# Shaping a minibinder for holo-[acyl-carrier-protein] synthase

The target is holo-[acyl-carrier-protein] synthase from Thermodesulfovibrio.

Target sequence: MIEGIGVDIVAIERIKKMYEKFGRKFLERLFTEKEINYSFNHSNPFPHLAARFAAKEAIIKALKKPDGLNLKDIEIINSSDGSPVVKIGKIYNKKIFLSISHEKTHTVALALVVDVKS

Starting binder sequence: MLDKAERIAEYLIENAEEMTRKERKRTAKRALKAFKKAKKEAEENGEEEEYERRKRTIERKADLEMMRHGEEKPDIAEDLLDFGNGL

Co-folded model of the target and the binder:
């Protein structure tokens, strides 16, 4: 049963400006070490960081009860084929479908949360 | 005290555009002081988990607001979240 759907759009430049102002501490507020390392393995890390931020926000919007959940608690990693995989600790009986798209200036993420209770 | 701390922080998050820089800094200071007191009360009453859950929710709201309002918005993350790894 579908619990919710969420969508979010993020300006890539906003991530870049915040990083320029506050450095790695800004990133560590929002992203896990794996997410930071993955993004910085690219010549331009900011689209990848923006994608992860948009994904986390979309997932939070799709959840009925996101209370107590921080952005770092939601980890977006890539499987061997490059597709995004969502890891959230302490969320049971849910399946999360995620789609991410971006262009030069913005990224958008859509999340569908499905309750898989029997 | 936690209810008060949450109300002050939420007011700042929701109204930053309509506030001067001095008003935002003062309000953020008051929110941080209120959260500090609420933490002490939670420790005394065995309510640390509830305190952390509600504090993390406020931190998330501030993080999201920080990112949604871009260049044109005051940077409330600096004022409210400046003590680093959360309130």

Every structure and binding outcome here is a computed prediction, not a measurement.

## Helix 3 and its neighbors

The first variant changes the binder's helix 3 with R60→N, and is predicted to bind more weakly than the starting design, our initial baseline. Binder R60 lies against target I60 and P66 and hydrogen bonds to the backbone of target L69. With asparagine there, no reliable bound arrangement emerges. Asparagine can also donate a hydrogen bond, but it probably lacks the reach to make this one.

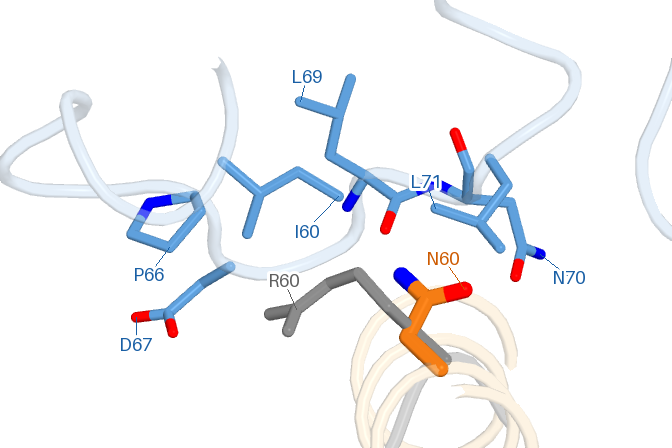
R60→N overlaid on the baseline pose near target I60, P66 and L69, with the old side chain gray, the new one orange and target residues blue. Only one of the repeated predictions is pictured each time, with dashes for its possible hydrogen bonds; some don't hold up in repeat predictions, and the text doesn't count them.

Placed in the baseline together, M66→G in helix 3 and G84→W in helix 4 leave predicted binding about where it was. Glycine gives up the methionine's packing against target F26 and only grazes M18, while the tryptophan settles against target R29. A loss and a gain may be cancelling, though the pair cannot establish that. Neither substitution is kept.

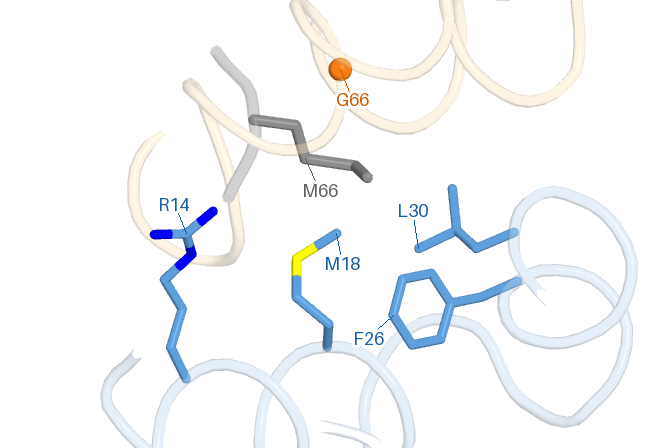
M66→G beside target R14, M18, F26 and L30.

In silico, E71→D, in the loop after helix 3, should not appreciably alter affinity. Both acids rest against target K17 and form a salt bridge with it, so the flexible lysine seems able to accommodate the shorter side chain. The baseline keeps E71.

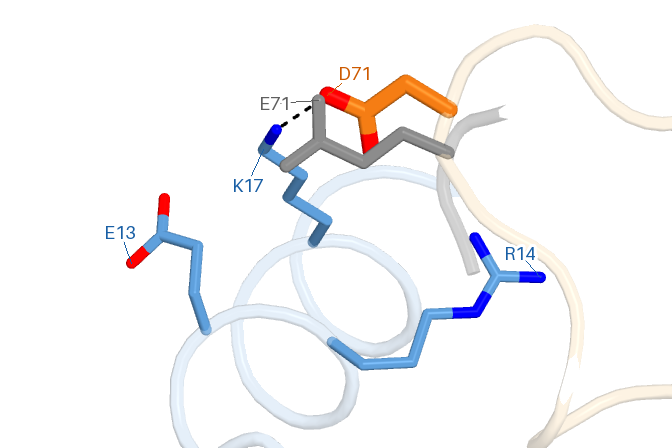
E71→D beside target E13, R14 and K17.

For N85→D in helix 4, predicted affinity is essentially unaltered, and the baseline stands. The asparagine only brushes target R29, and the aspartate finds no lasting partner. Putting an acid in the neighborhood of an arginine does not guarantee a salt bridge.

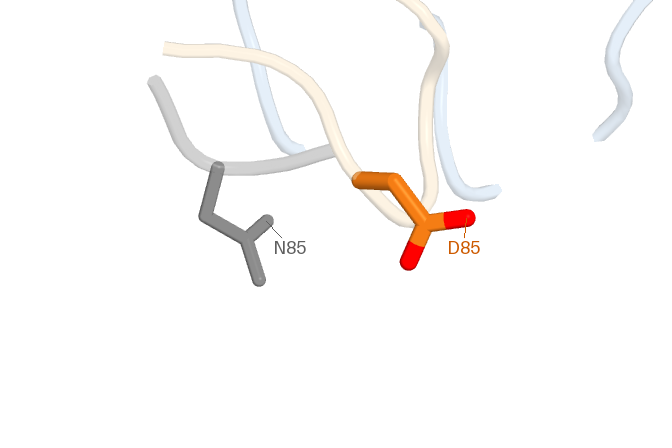
N85→D, with the old binder overlaid on the new pose and no target residue close enough to draw.

Versus the baseline, the variant with D63→I in helix 3 and E78→D in helix 4 is predicted to be about as good a binder. Isoleucine preserves the packing against target L30 but cannot form the salt bridge to target R29. Binder E59 takes up that pairing, which may cushion the loss. Binder R56, R60 and L64 also shed some contacts, while position 78 stays against target F22. The pair is not carried forward.

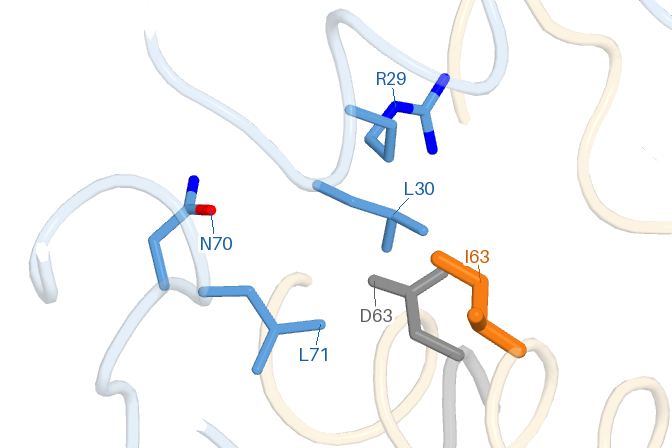
D63→I among target R29, L30, N70 and L71.

On its own, E78→D also leaves modelled binding roughly where it was, and is not adopted. Either acid leans on target F22 without forming a salt bridge, which suggests that this contact does not need glutamate's full length.

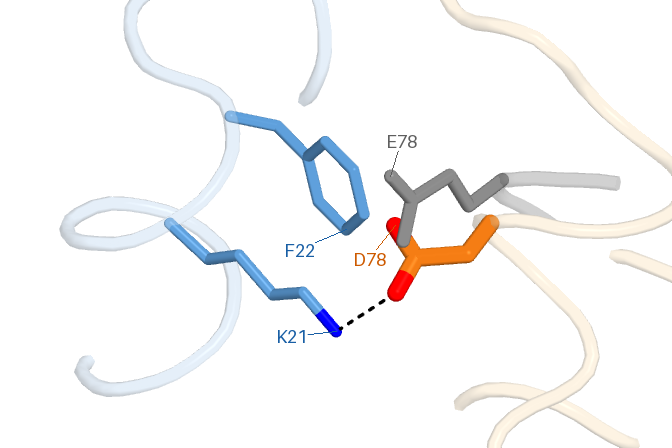
E78→D beside target K21 and F22.

In silico, D63→E with R68→E, both in helix 3, should lower affinity. In the baseline, binder D63 pairs with target R29 and binder R68 just reaches target E57. The variant has no dependable docked structure. A new acid near target E57 could be repelled, or the longer acid at 63 could fit poorly, but the two effects cannot be separated.

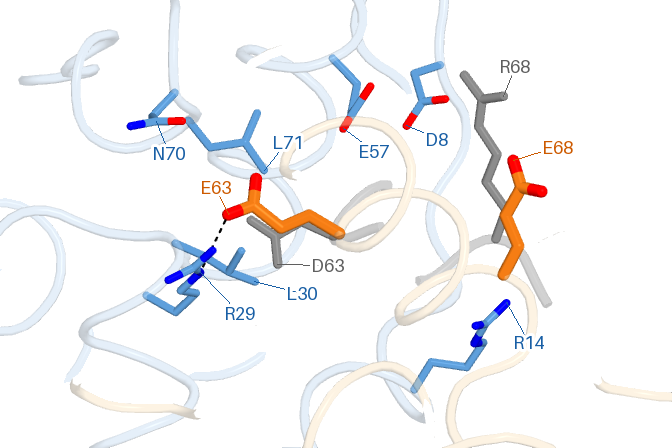
D63→E and R68→E with target residues including R29, L30 and E57.

Predicted affinity for M66→W with D75→K, the latter in helix 4, is about unaltered. The tryptophan retains the methionine's contacts with target M18 and F26 and spreads onto F22 and R29. Meanwhile, the lysine loses the aspartate's contact with target F22, and binder M67 comes away from target L30. There appears to be room for a large ring at 66, but the pair brings no net benefit and is set aside.

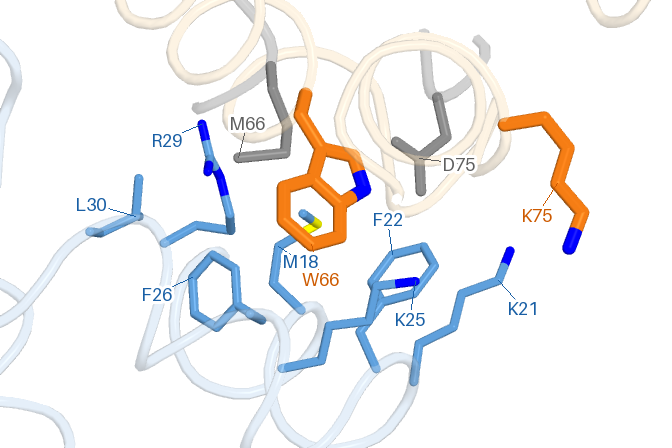
M66→W and D75→K near target M18, F22, F26 and R29.

## The target's G68 loop and the binder's periphery

Against the baseline, still the starting design, the R56→P variant is predicted to be a far weaker binder. Binder R56, in helix 3, packs against target G68 and N70, hydrogen bonds to the G68 backbone and forms a salt bridge with target D73. Proline can supply neither polar interaction and tends to break helices. Either problem could explain why the variant finds no convincing position on the target.

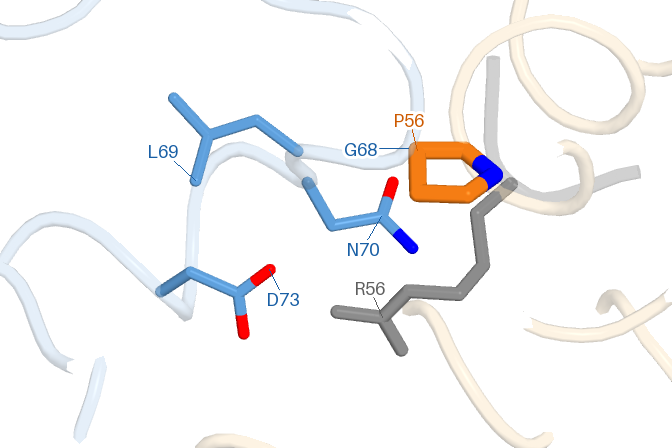
R56→P overlaid on the baseline pose near target G68, L69, N70 and D73.

D3→E, placed in helix 1 of the baseline, leaves predicted binding much the same and is not retained. Neither acid stays in touch with the target, so this conservative swap has little to act on.

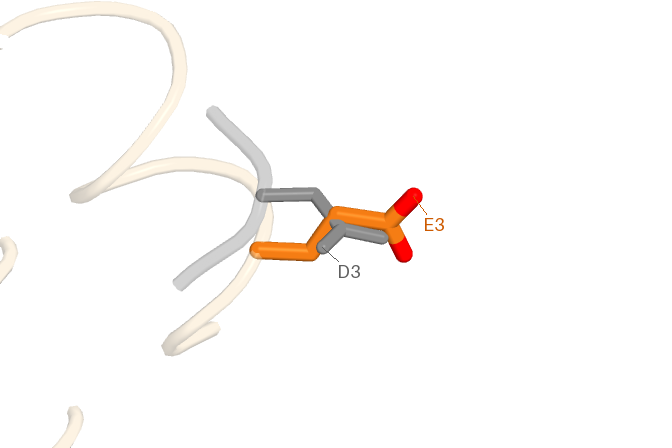
D3→E, with no target residue close enough to draw.

In silico, R60→L with R68→E should lower affinity sharply. The modelled complex becomes too uncertain to read. Leucine is suited to nonpolar packing, but its side chain cannot replace the hydrogen bond from binder R60 to the backbone of target L69. That fits the earlier hint that position 60 needs both length and a polar tip, although the charge reversal at 68 may share the blame.

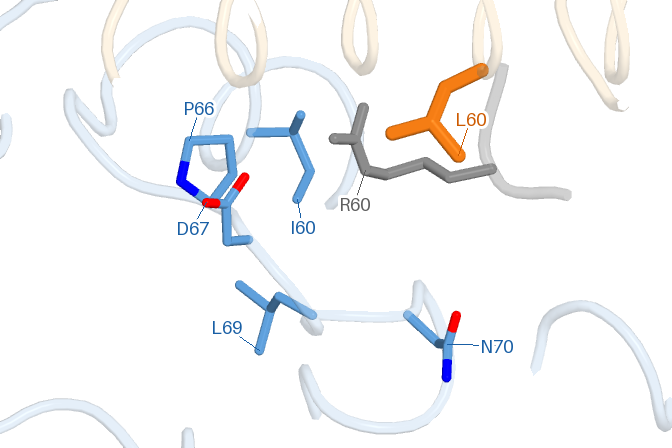
R60→L near target I60, P66 and L69.

For N85→S, near the end of helix 4, predicted affinity is improved, and this variant becomes the baseline. Serine makes no sustained contact with the target, whereas asparagine skimmed target R29. Elsewhere, binder A77 comes to rest against target F22, but that contact also appeared in variants with no predicted gain. The contacts leave this improvement unexplained.

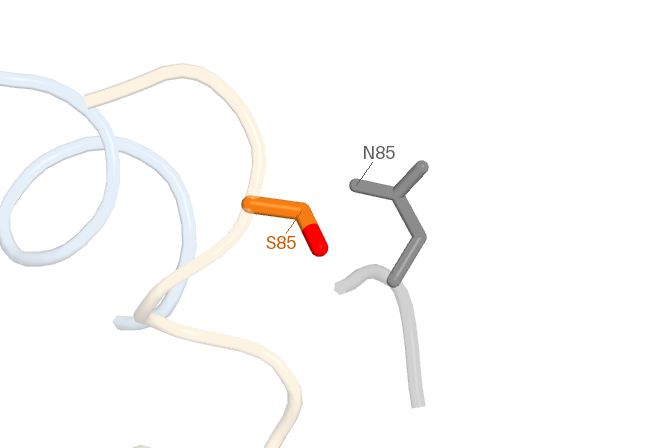
N85→S, with the old binder overlaid on the new pose and no target residue near enough to show.

Versus this new baseline, the variant with R68→K and, at the binder's C terminus, L87→Y is predicted to be the weaker binder. Neither side chain at 68 holds on to the target. Binder L87, however, lies against target K25, and tyrosine loses that contact. Packing also lapses between binder R53 and target D67, and between binder M67 and target L30. These losses may explain the drop, but neither substitution is isolated.

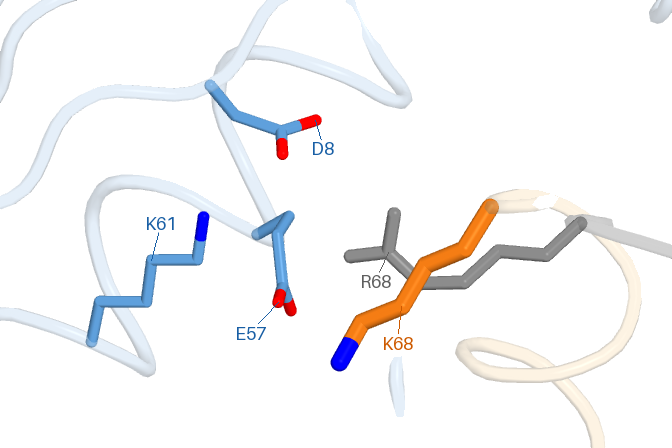
R68→K with target D8, E57 and K61.

Introducing R53→P and R56→G into helix 3 shifts predicted binding very unfavorably, leaving no trustworthy bound structure. Both arginines had packed against the target loop around G68, with binder R53 paired to target D67 and binder R56 to target D73. Proline and glycine are also poor helix formers, so the damage may come from the backbone as well as the missing side chains.

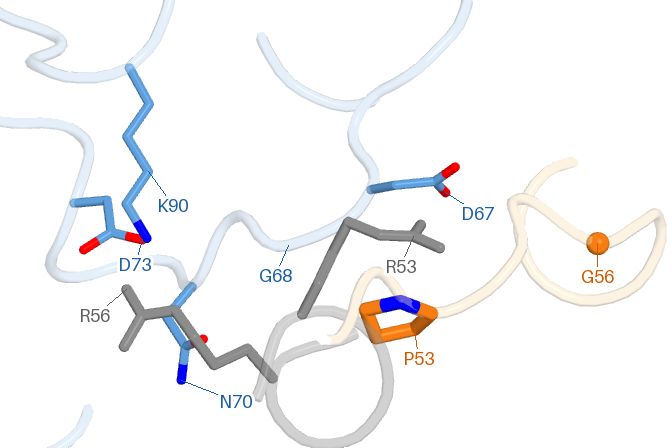
R53→P and R56→G overlaid on the baseline pose near target D67, G68, N70 and D73.

In silico, I8→L in helix 1 should lower affinity. Neither side chain engages the target, yet the interface changes: binder M66 and H69 gain backbone hydrogen bonds to target R14, and binder R53 stops packing against target D67. Leucine's different branching might alter how the binder's helices fit together, but the contacts give no direct explanation.

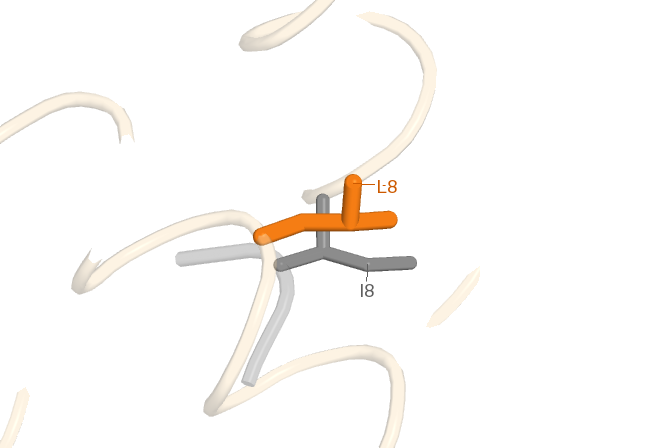
I8→L, with no target residue within drawing range.

Predicted affinity for R60→F with D63→K is severely compromised, and the binder can no longer be placed with any certainty. Phenylalanine cannot make the arginine's hydrogen bond to target L69. Lysine puts a positive charge where the aspartate paired with target R29. Both are plausible liabilities, and their shares are unknown.

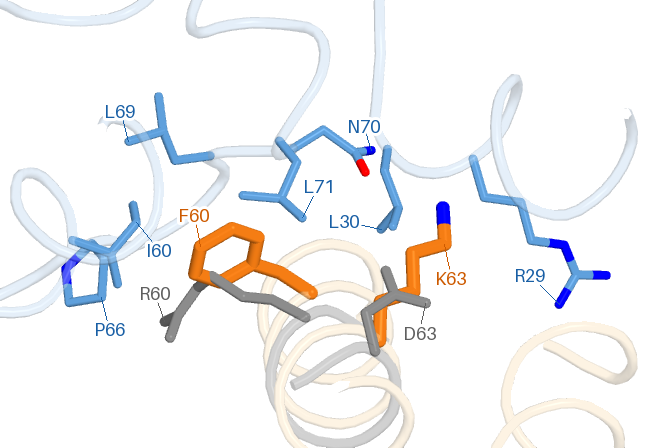
R60→F and D63→K among target R29, L30, I60, P66 and L69.

Compared with the baseline, the R53→E variant is predicted to be a far stronger binder, and it becomes the baseline with N85→S still in place. Glutamate keeps the contact with target G68 but gives up both the packing and the salt bridge with target D67. Nearby, binder R60 gains packing against target L69 and N70, while binder R56 loses its hydrogen bond to target G68 and its contact with N70. Farther along, binder M67 trades target I15 for M18.

Simple charge matching would have favored the arginine. One possible reading is that releasing target D67 lets helix 3 settle into a better position, though the contacts do not prove it. Unlike the proline tried here earlier, glutamate is also comfortable in a helix.

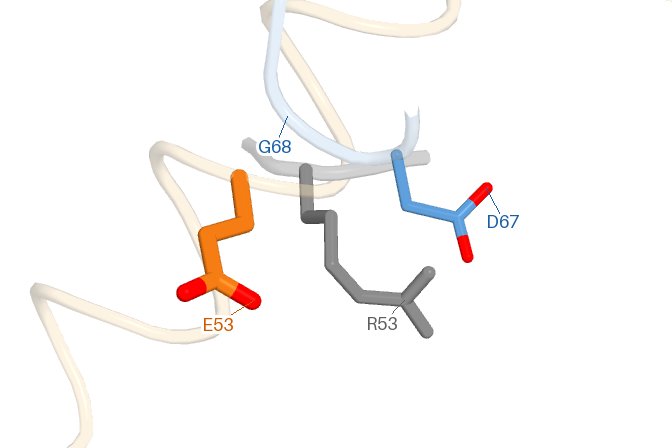
R53→E beside target D67 and G68.

## The patch around target R14 and M18

Adding E65→L in helix 3 and E71→P in the following loop shifts predicted binding favorably, and both join the baseline. Position 65 has no stable target contact before or after. Proline gives up the salt bridge to target K17 but nestles against target R14, K17 and M18. Binder R68 also gains a backbone hydrogen bond to target R14, and binder E59 a salt bridge to target R29.

Proline's rigid, nonpolar ring may steady the loop against this patch, while leucine could help indirectly through the binder's own fold. Because they arrive together, the credit belongs to the pair.

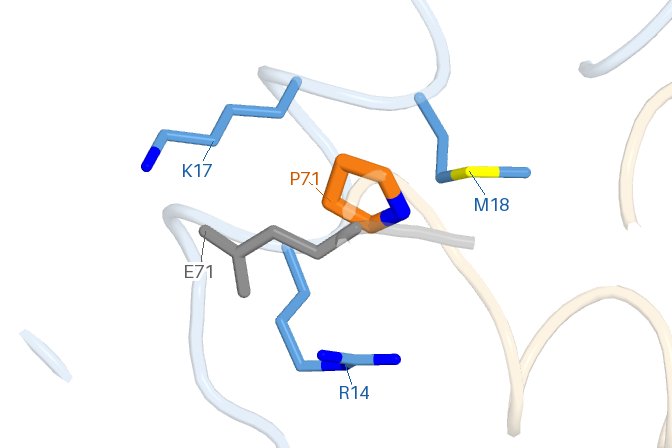
E71→P beside target R14, K17 and M18.

In silico, M67→L in helix 3 should lower affinity, so the methionine stays. Both residues make a backbone hydrogen bond to target R14 and pack against target M18, F26 and F53. Leucine adds packing against target R14 and I15 but loses L30. The unbranched, flexible methionine probably fits this hydrophobic pocket better, a reminder that touching more residues is not always an advantage.

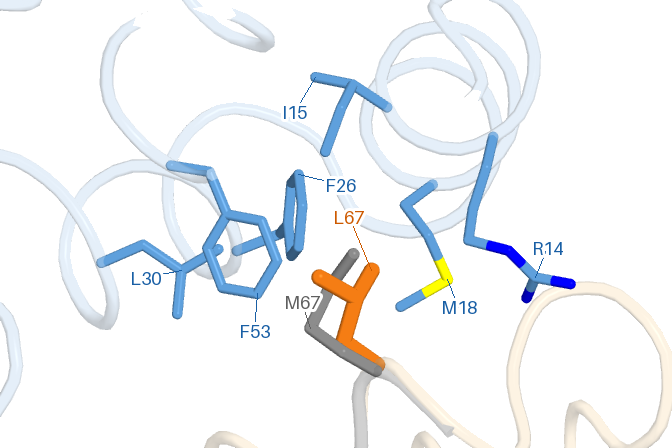
M67→L among target R14, I15, M18, F26, L30 and F53.

## The interface as a whole

The best design carries R53→E, E65→L, E71→P and N85→S. It is predicted to bind far better than the starting design, and its interface is modelled with confidence.

Final binder sequence: MLDKAERIAEYLIENAEEMTRKERKRTAKRALKAFKKAKKEAEENGEEEEYEERKRTIERKADLLMMRHGPEKPDIAEDLLDFGSGL

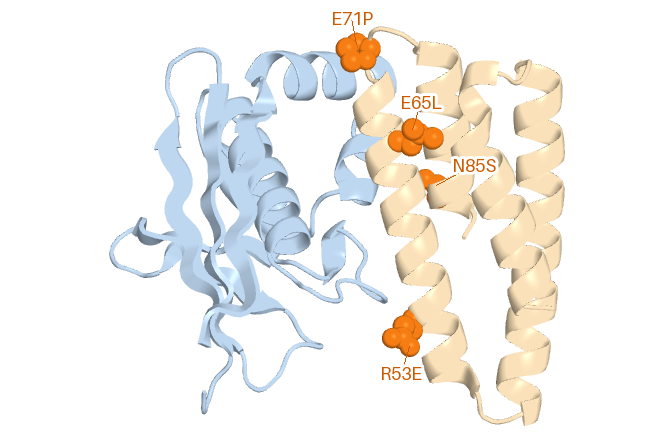
The whole final complex, with the target pale blue, the binder pale orange and the side chains that differ from the start as orange spheres.

The predictions favor a binder whose helix 3 spans two kinds of surface. At the target's P66–N70 loop, they favor arginines at binder positions 56 and 60, the first pairing with target D73 and the second reaching the loop's backbone. At binder position 53 they strongly prefer glutamate to arginine, despite the lost salt bridge. On the hydrophobic surface formed by target M18, F26, L30 and F53, they prefer methionine to leucine at binder position 67. It is flanked by binder L64, which is untested, and M66, which appears more tolerant in paired substitutions.

Around this center, the best design matches the target's basic residues with acids: binder E59 and D63 meet target R29, binder E72 meets target R14, and binder D82 meets target K25. Binder A77, E78 and L81 cover target F22. The predictions also favor proline at binder position 71 together with leucine at 65, and serine at 85, while shortening the acids at 71 or 78 makes little difference.

They argue against replacing binder R60 or putting helix breakers into the stretch from 53 to 56. Every variant that changes binder R68 is also predicted to bind more weakly, though always alongside another substitution. Even conservative swaps deserve caution, since both M67→L in the pocket and I8→L away from the interface reduce predicted affinity.